The target is the YjbR protein from Actinomycetes.

Target sequence: MITLDDVRAAALHLPRTEEHLIREYVKFKVGRIVYASVSPDETTMGFAFPKEERESLIAAEPEKFQLPRTSDMRYNWVHLRMPVLTPRELVPLVLDAWLMAVPRSVGDAYLESLPVQP

Starting minibinder sequence: MKEKVLELIRKVAKGEISEIELRKEGRKLLKSKKMRRFAKKEAKRRYPAAYYKPNPPLMRALIALFSLR

Predicted starting complex, target first:
């Protein structure tokens, strides 16, 4: 199970990330680009993910991942079920969503700051 | 350059690379759309089980690289 605070912990330390409340959705943005969005009931997080690959993701783990709303099918976007995931599973998904949202140099600089050893 | 990409894909499929190293190296090797398309095609062809089955975090990270701007 992950909570909104788990999403905050995964996202807010990432450079240029801002948290905004928009129509009761908690959105994590870089500039105008939303890369993660928590539903008002805190059961669903939408996040940036390659649209060409989301059917494979869903097929692999249908209890965790679902298609976005019909209106969002054109975007690089997918939903996850917050009660089913762990914080360990959440962190890399948020990182990769953020990497899709920032300029390449910003993402590269952040990655270079991270330790390489496990 | 294509040889390095094929080696990266092999390491991902075999779990021989960390998630952070994959992101660092993959972003260097997969800058061009042509190279990303090559990498995606070869990953599917050479390691279909790893590509289409329940993904470890490494395969998910590799897939995210295919959509970089």
């Amino acid at each position: 199970m992950i909570t909104l605070d788990d999403v905050r912990a995964a996202a807010l330390h990432l450079p240029r990330t801002e948290e905004h409340l928009i129509r009761e959705y908690v959105k994590f943005k870089v500039g105008r680009i939303v890369y993660a969005s928590v539903s008002p009931d805190e059961t669903t997080m939408g996040f940036a993910f390659p649209k060409e690959e989301r059917e494979s993701l869903i097929a692999a783990e249908p209890e965790k991942f679902q298609l976005p709303r019909t209106s969002d099918m054109r975007y690089n976007w997918v939903h996850l079920r917050m009660p089913v995931l762990t914080p360990r599973e959440l962190v890399p998904l948020v990182l990769d969503a953020w990497l899709m949202a920032v300029p390449r140099s910003v993402g590269d600089a952040y990655l270079e700051s991270l330790p390489v050893q496990p | 350059m294509k040889e390095k990409v094929l080696e990266l894909i092999r390491k991902v499929a075999k779990g021989e690379i960390s998630e952070i190293e994959l992101r660092k190296e993959g972003r260097k090797l997969l800058k061009s759309k042509k190279m990303r398309r090559f990498a995606k095609k070869e990953a599917k062809r050479r390691y279909p089980a790893a590509y289409y089955k329940p993904n470890p975090p490494l395969m998910r990270a590799l897939i995210a690289l295919f959509s970089l701007r």

Every structure and outcome here was computed, so the verdicts reflect a model's predictions and not laboratory measurements.

## Mutant 1: R23Y, R27K, K40S

The starting design served as the first reference. In its second helix, Arg23 formed a salt bridge with target Asp96 and lay against Leu95 and Leu111. Binder Arg27 paired with target Asp108, hydrogen-bonded with Arg104 and touched Leu111. In the third helix, binder Lys40 paired with target Glu53.

Together, the swaps likely made the binder much looser. No reliable complex emerged, so there were no new contacts to inspect. Each swap altered a partner of an acidic target residue, suggesting that charge pairing mattered, though the blame could not be divided.

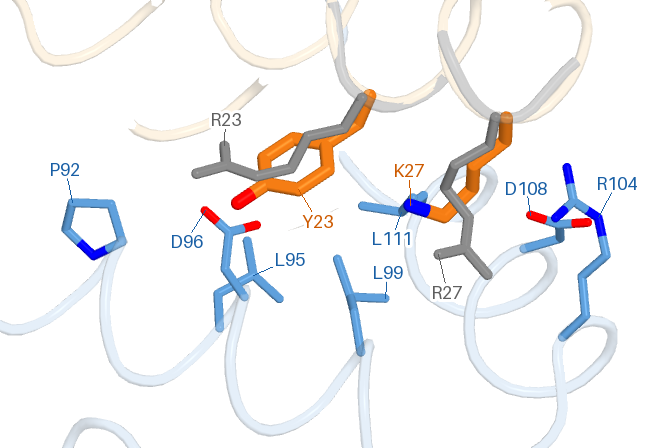
R27K and R23Y overlaid on the reference pose near target Asp96, Arg104 and Asp108, with old side chains in gray, new ones in orange and target residues in blue. The close-ups each come from a single predicted structure, whose polar contacts are dashed; only those that persist from model to model count as bonds in the text.

## Mutant 2: S18D

Binder Ser18, in the loop before the second helix, had no lasting contact with the target.

For predicted binding, S18D was beneficial, and this mutant became the reference. The new aspartate only grazed target Val116. Elsewhere, binder Pro54 gained contact with target Ser56, while binder Glu21 lost Val116. These small changes did not clearly explain the gain.

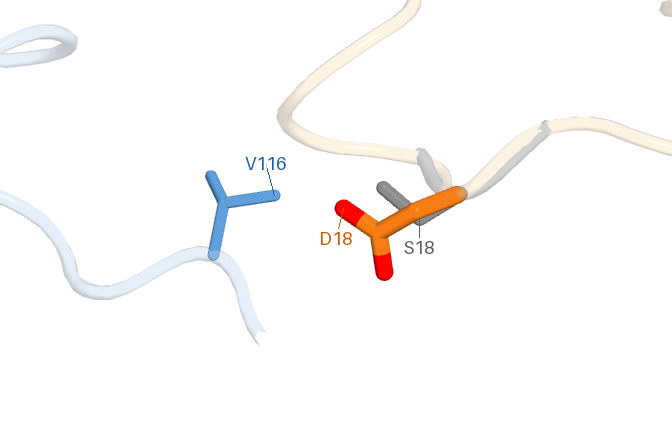
S18D beside target Val116.

## Mutant 3: F66L

Phe66 sat in the binder's fifth helix and did not steadily touch the target.

Relative to the reference, F66L made the modelled interaction neither stronger nor weaker, and it was not kept. Leucine also stayed clear of the target, which probably explains why a smaller hydrophobic side chain made little difference.

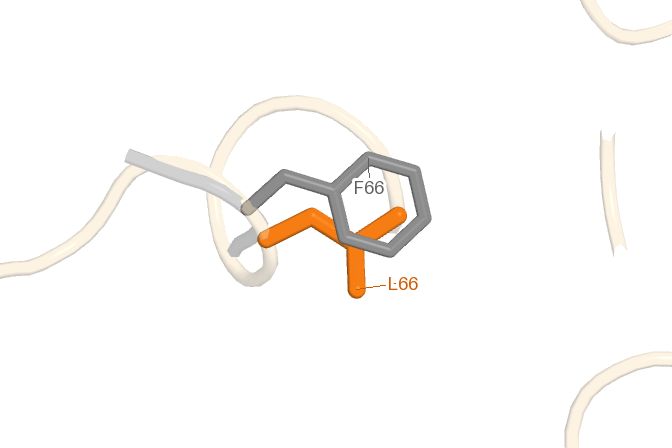
F66L, with no target residue close enough to be drawn.

## Mutant 4: R23F

This swap put an aromatic ring in place of binder Arg23, which touched target Leu95 and Leu111 and paired with Asp96.

The R23F mutant was predicted to bind far worse, and the model could not place it with confidence. Because the swap came alone, it showed that position 23 was sensitive. Phenylalanine might seem a good neighbor for leucines, but it offers no charge to Asp96. Arginine probably suited this mixed surface by combining a nonpolar stem with a positive tip.

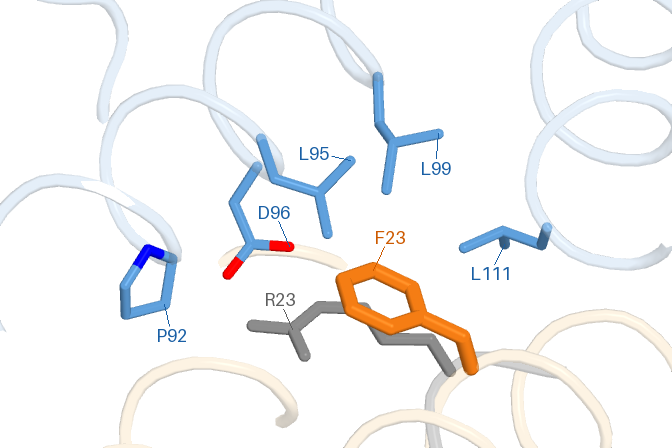
R23F overlaid on the reference pose near target Leu95, Asp96 and Leu111.

## Mutant 5: K24H, R27A, I63N

Binder Lys24 hydrogen-bonded to the backbone of target Leu111 and rested against Leu111, Glu112 and Val116. Binder Arg27 engaged target Arg104, Gly107, Asp108 and Leu111, while Ile63, in the fifth helix, leaned on target Glu53.

These swaps likely left a much looser binder, with no dependable pose. Alanine cannot reproduce the salt bridge or side-chain hydrogen bonding of Arg27, making R27A a plausible culprit, but the other swaps could have contributed.

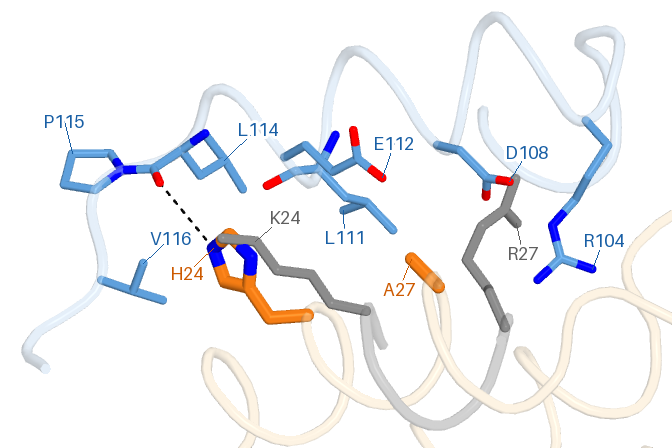
K24H and R27A near target Arg104, Asp108, Leu111 and Glu112.

## Mutant 6: K24E, R27N, K53Y, S67V

Binder Lys24 and Arg27 again held the target stretch from Arg104 to Val116. In the binder's loops, Lys53 brushed target Ala59 and Ala60, and Ser67 rested on target Pro50.

For predicted binding, the combination was severely detrimental, and the binder's placement was uncertain. The first two swaps removed positive charge facing target Asp108 and Glu112, and one added a negative charge. That mismatch may have hurt, although no swap was isolated.

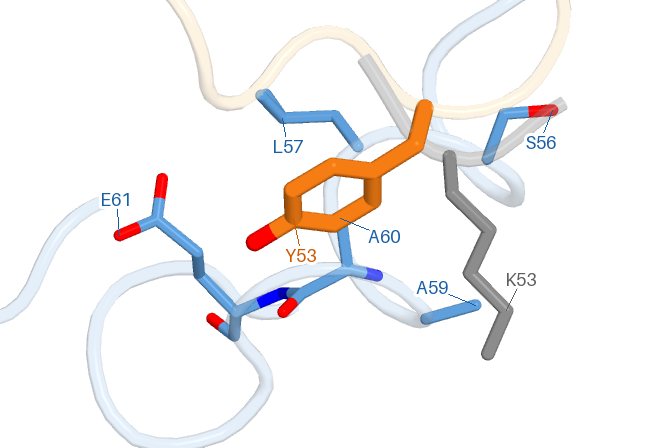
K53Y overlaid on the reference pose near target Ala59 and Ala60.

## Mutant 7: K24I, A64V, L68K

Binder Lys24 hydrogen-bonded to target Leu111 and touched Glu112 and Val116. Ala64, in the binder's fifth helix, touched target Asp96, and Leu68, in its tail, lay on target Leu99 and Met100.

These swaps made the computed interaction stronger, and the mutant became the reference. Ile24 gave up the hydrogen bond and Val116 but stayed against Leu111 and Glu112. Val64 kept Asp96 and also reached target Phe49 and Pro50, while Lys68 had no stable partner. Binder Ile20 gained target Leu111, whereas binder Tyr51 and Pro54 lost packing against target Glu53 and Ser56, respectively.

Better hydrophobic packing may have outweighed the losses, though the credit belonged to the set.

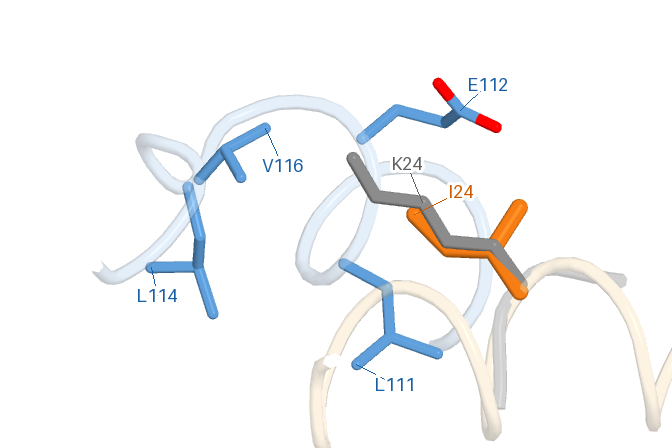
K24I near target Leu111, Glu112, Leu114 and Val116.

## Mutant 8: R27Y

Binder Arg27 paired with target Asp108, touched Leu111 and hydrogen-bonded with Arg104, despite their like charges.

The R27Y mutant was expected to bind much worse. Tyrosine lay against target Leu99, Arg104, Asp108 and Leu111, and its backbone still bonded to Arg104. However, the salt bridge and the hydrogen bond to the target backbone vanished. Binder Ile20 also lost target Leu111, and binder Ile24 lost Glu112. Broad packing apparently could not replace arginine's specific polar interactions.

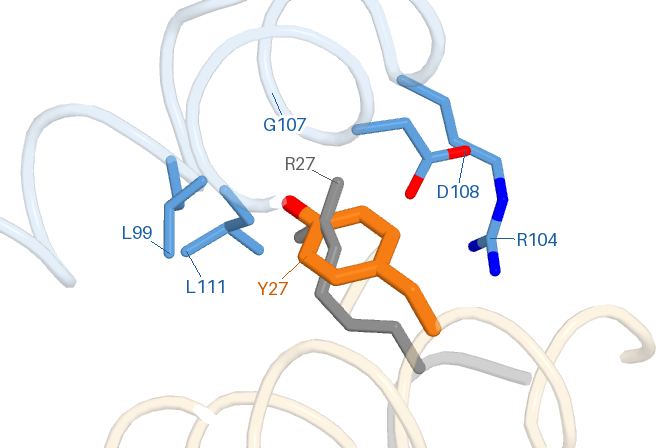
R27Y among target Leu99, Arg104, Asp108 and Leu111.

## Mutant 9: R23K, I24K, V64I

Binder Arg23 paired with target Asp96 beside Leu95 and Leu111. Binder Ile24 covered target Leu111 and Glu112, and binder Val64 met target Phe49, Pro50 and Asp96.

The trio likely made the binder far looser, and no trustworthy pose was found. Lysine at 24 had been compatible with earlier references, so suspicion fell more on the other swaps. R23K preserved the charge but removed the flat guanidinium group, which may have been needed to engage Asp96.

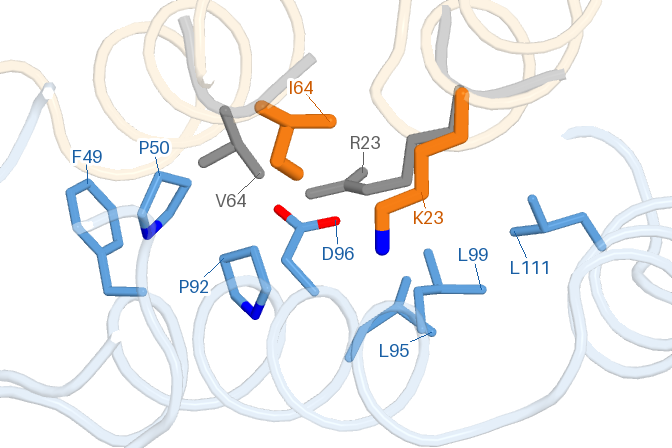
R23K and V64I overlaid on the reference pose near target Phe49, Pro50, Leu95 and Asp96.

## Mutant 10: E19M, I20L, R27A, A61R

Binder Glu19 and Ala61 only skimmed target Pro92 and Asp96, respectively. Binder Ile20 lay on target Leu111 and Leu114, and Arg27 held target Arg104 and Asp108.

For modelled binding, this set was highly detrimental and yielded no convincing complex. Losing Arg27 was again a reasonable explanation, and any benefit from the other swaps would have been hidden.

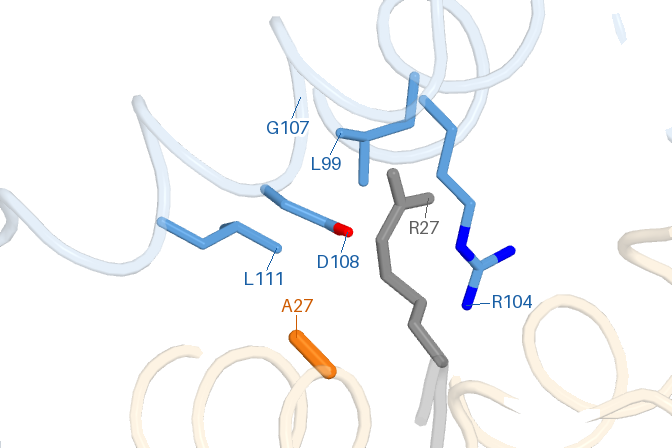
R27A near target Arg104, Asp108 and Leu111.

## Mutant 11: I24M, R27K, K31Y, Y52H

Binder Ile24 touched target Leu111 and Glu112, and Arg27 made its polar links to target Arg104 and Asp108. Lys31, in the loop after the binder's second helix, lay against Arg104. Tyr52, in its fourth helix, grazed target Ala60.

The swaps made the predicted interaction much weaker. Met24 kept the old partners. Lys27 retained its backbone bond to Arg104 and touched Asp108, but lost the salt bridge, the bond to the target backbone and contact with Leu111. Tyr31 only brushed Arg104, His52 skimmed target Ser56 and Ala60, and binder Ile20 lost Leu111. Positive charge alone seemed insufficient at 27, although the accompanying swaps clouded that inference.

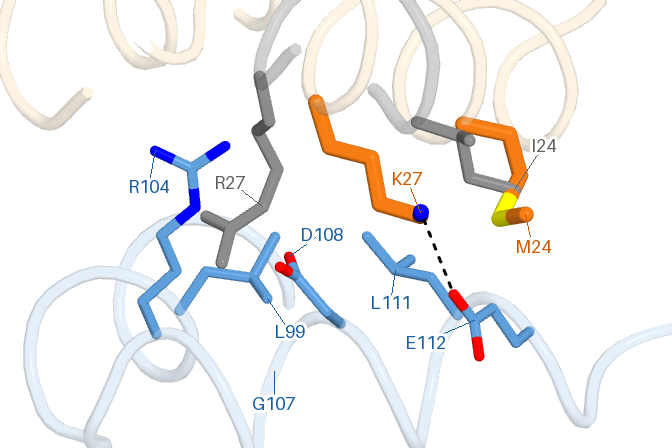
R27K and I24M near target Arg104, Asp108, Leu111 and Glu112.

## Mutant 12: K31M

Binder Lys31 rested against target Arg104, bringing like charges together. Methionine offered a similar length without the charge.

The K31M mutant was predicted to bind far worse. Met31 still touched Arg104, but the binder shifted. Its Glu19, Ile20 and Arg23 gained contact with target Pro92, while Ile20 left target Leu111 and Leu114, and Arg23 left Leu95. Losing that leucine packing may have been the cost, though the contacts did not reveal why the binder moved. Removing an apparent charge repulsion was no guarantee of improvement.

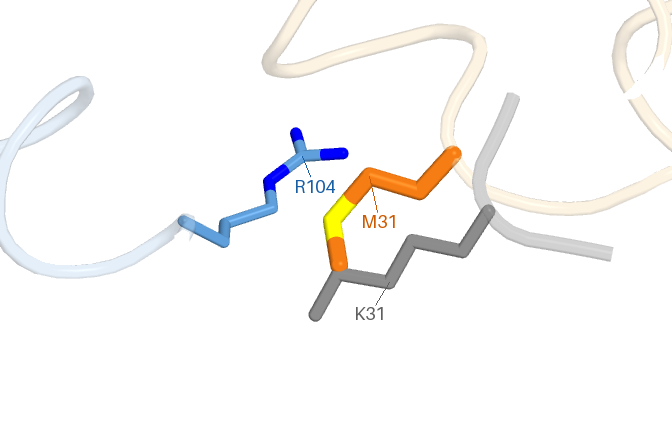
K31M beside target Arg104.

## Mutant 13: D18Q, E19D, K31L

Binder Asp18 and Glu19 lightly touched target Gln117 and Pro92, respectively, and binder Lys31 lay against target Arg104.

These swaps likely produced a much looser binder. Gln18 still grazed Gln117, but Asp19 and Leu31 had no persistent contacts, and binder Val64 lost target Pro50. The result fitted a preference for lysine at 31, although the mutant also discarded the previously helpful Asp18.

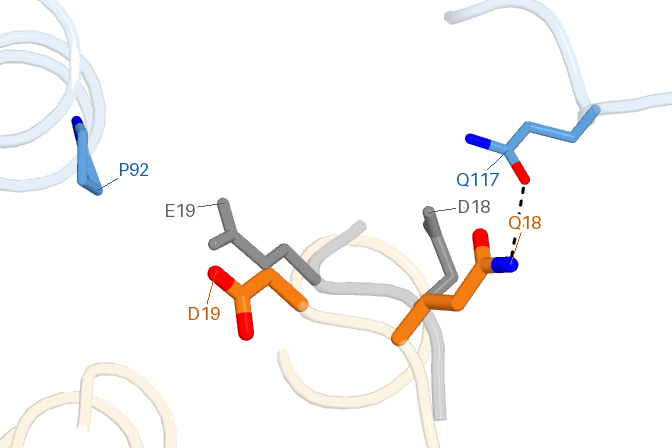
D18Q and E19D near target Pro92 and Gln117.

## Mutant 14: I20V, K53H, V64I, R69T

Binder Ile20 lay on target Leu111 and Leu114, and binder Val64 on target Phe49, Pro50 and Asp96. Binder Lys53 grazed target Ala60, and the terminal Arg69 grazed target Leu99 and Met100.

For predicted binding, this combination was beneficial, and it became the reference. Val20 kept only Leu114, and neither His53 nor Thr69 steadily touched the target. Ile64 retained valine's partners and may have filled the space between them better, but the contacts did not single out a cause. Its presence here also pointed back to R23K as the likelier problem in mutant 9.

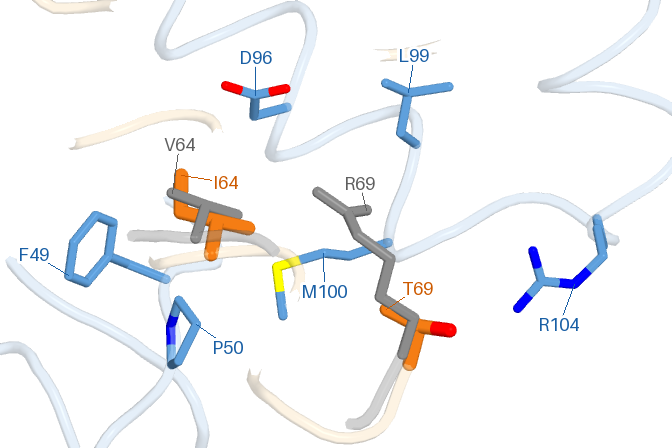
V64I and R69T near target Phe49, Pro50, Asp96, Leu99 and Met100.

## Mutant 15: R23A, K31V, R60I

Binder Arg23 paired with target Asp96, and Lys31 now only brushed target Arg104. Arg60, in the binder's fifth helix, paired with target Glu61 and lay along Phe49 and Leu57.

The swaps made the computed interaction far weaker, leaving no credible pose. Neither alanine nor isoleucine can form a salt bridge, which probably mattered. Since positions 23 and 31 were already known to be sensitive, the importance of Arg60 remained unresolved.

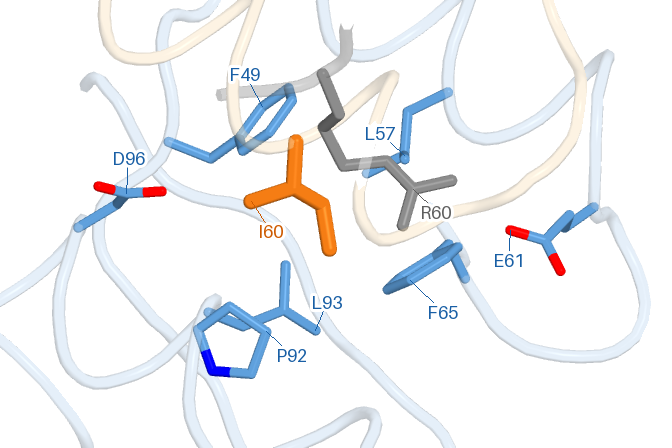
R60I overlaid on the reference pose near target Phe49, Leu57 and Glu61.

## Mutant 16: V20I

Binder Val20 touched target Leu114, and this swap restored the starting residue.

The V20I mutant was expected to bind about the same, so valine stayed. Isoleucine kept Leu114 and regained target Leu111, but the added contact brought no clear benefit. Either branched side chain seemed adequate, suggesting that the gain in mutant 14 came from its other swaps.

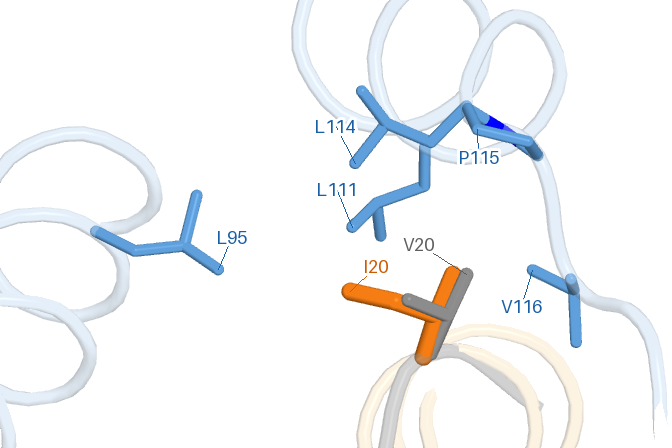
V20I near target Leu111 and Leu114.

## Mutant 17: E19D, I24A, R27K, A61L

Binder Glu19 and Ala61 lay at the fringes of target Pro92 and Asp96. Binder Ile24 covered target Leu111 and Glu112, while Arg27 bonded with target Arg104 and Asp108.

This set likely made the binder much looser, and the model found no reliable placement. Shrinking position 24 while replacing Arg27 may have undermined the second helix's grip, though the individual effects were not separated.

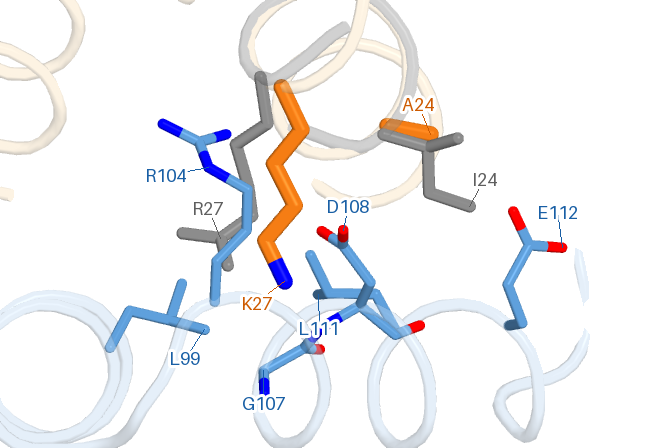
R27K and I24A overlaid on the reference pose near target Arg104, Asp108, Leu111 and Glu112.

## What the predictions favored

Mutant 14 was the best design overall, with a confidently modelled interface and far better predicted binding than the start. It carried S18D, I20V, K24I, K53H, A64I, L68K and R69T.

Final sequence: MKEKVLELIRKVAKGEIDEVELRIEGRKLLKSKKMRRFAKKEAKRRYPAAYYHPNPPLMRALIILFSKT

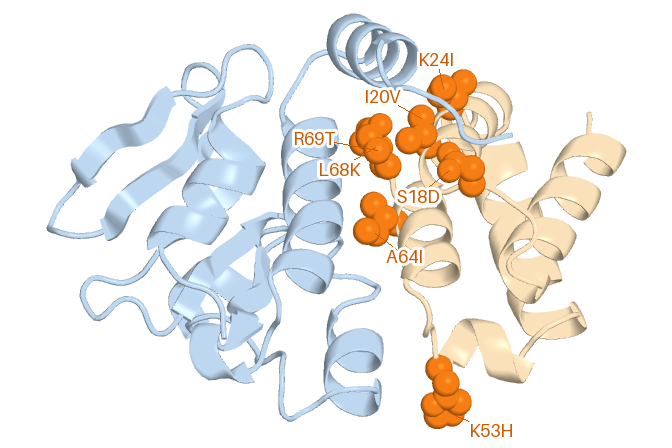
The final complex, with the target in pale blue, the binder in pale orange and side chains that differ from the start as orange spheres.

The predictions favored arginine at binder positions 23 and 27, facing target Asp96 and the Arg104 and Asp108 site. Every mutant that replaced either fared far worse, including those with lysine. They also favored keeping binder Lys31, despite its like-charged neighbor, and Asp18, although neither preference had a clear explanation.

Branched hydrophobic side chains suited the nearby surfaces: valine or isoleucine at binder position 20 against target Leu114, isoleucine at 24 against Leu111, and isoleucine at 64 against Phe49 and Pro50. The last two were supported only in combinations. Binder Arg60 paired with target Glu61, binder Lys40, Tyr51 and Ile63 met target Glu53, and binder Ser67 rested on target Pro50, but none was tested alone.

Overall, the models favored refining the packing around intact salt bridges, and disfavored trading the key arginines for aromatic, shorter or merely like-charged side chains.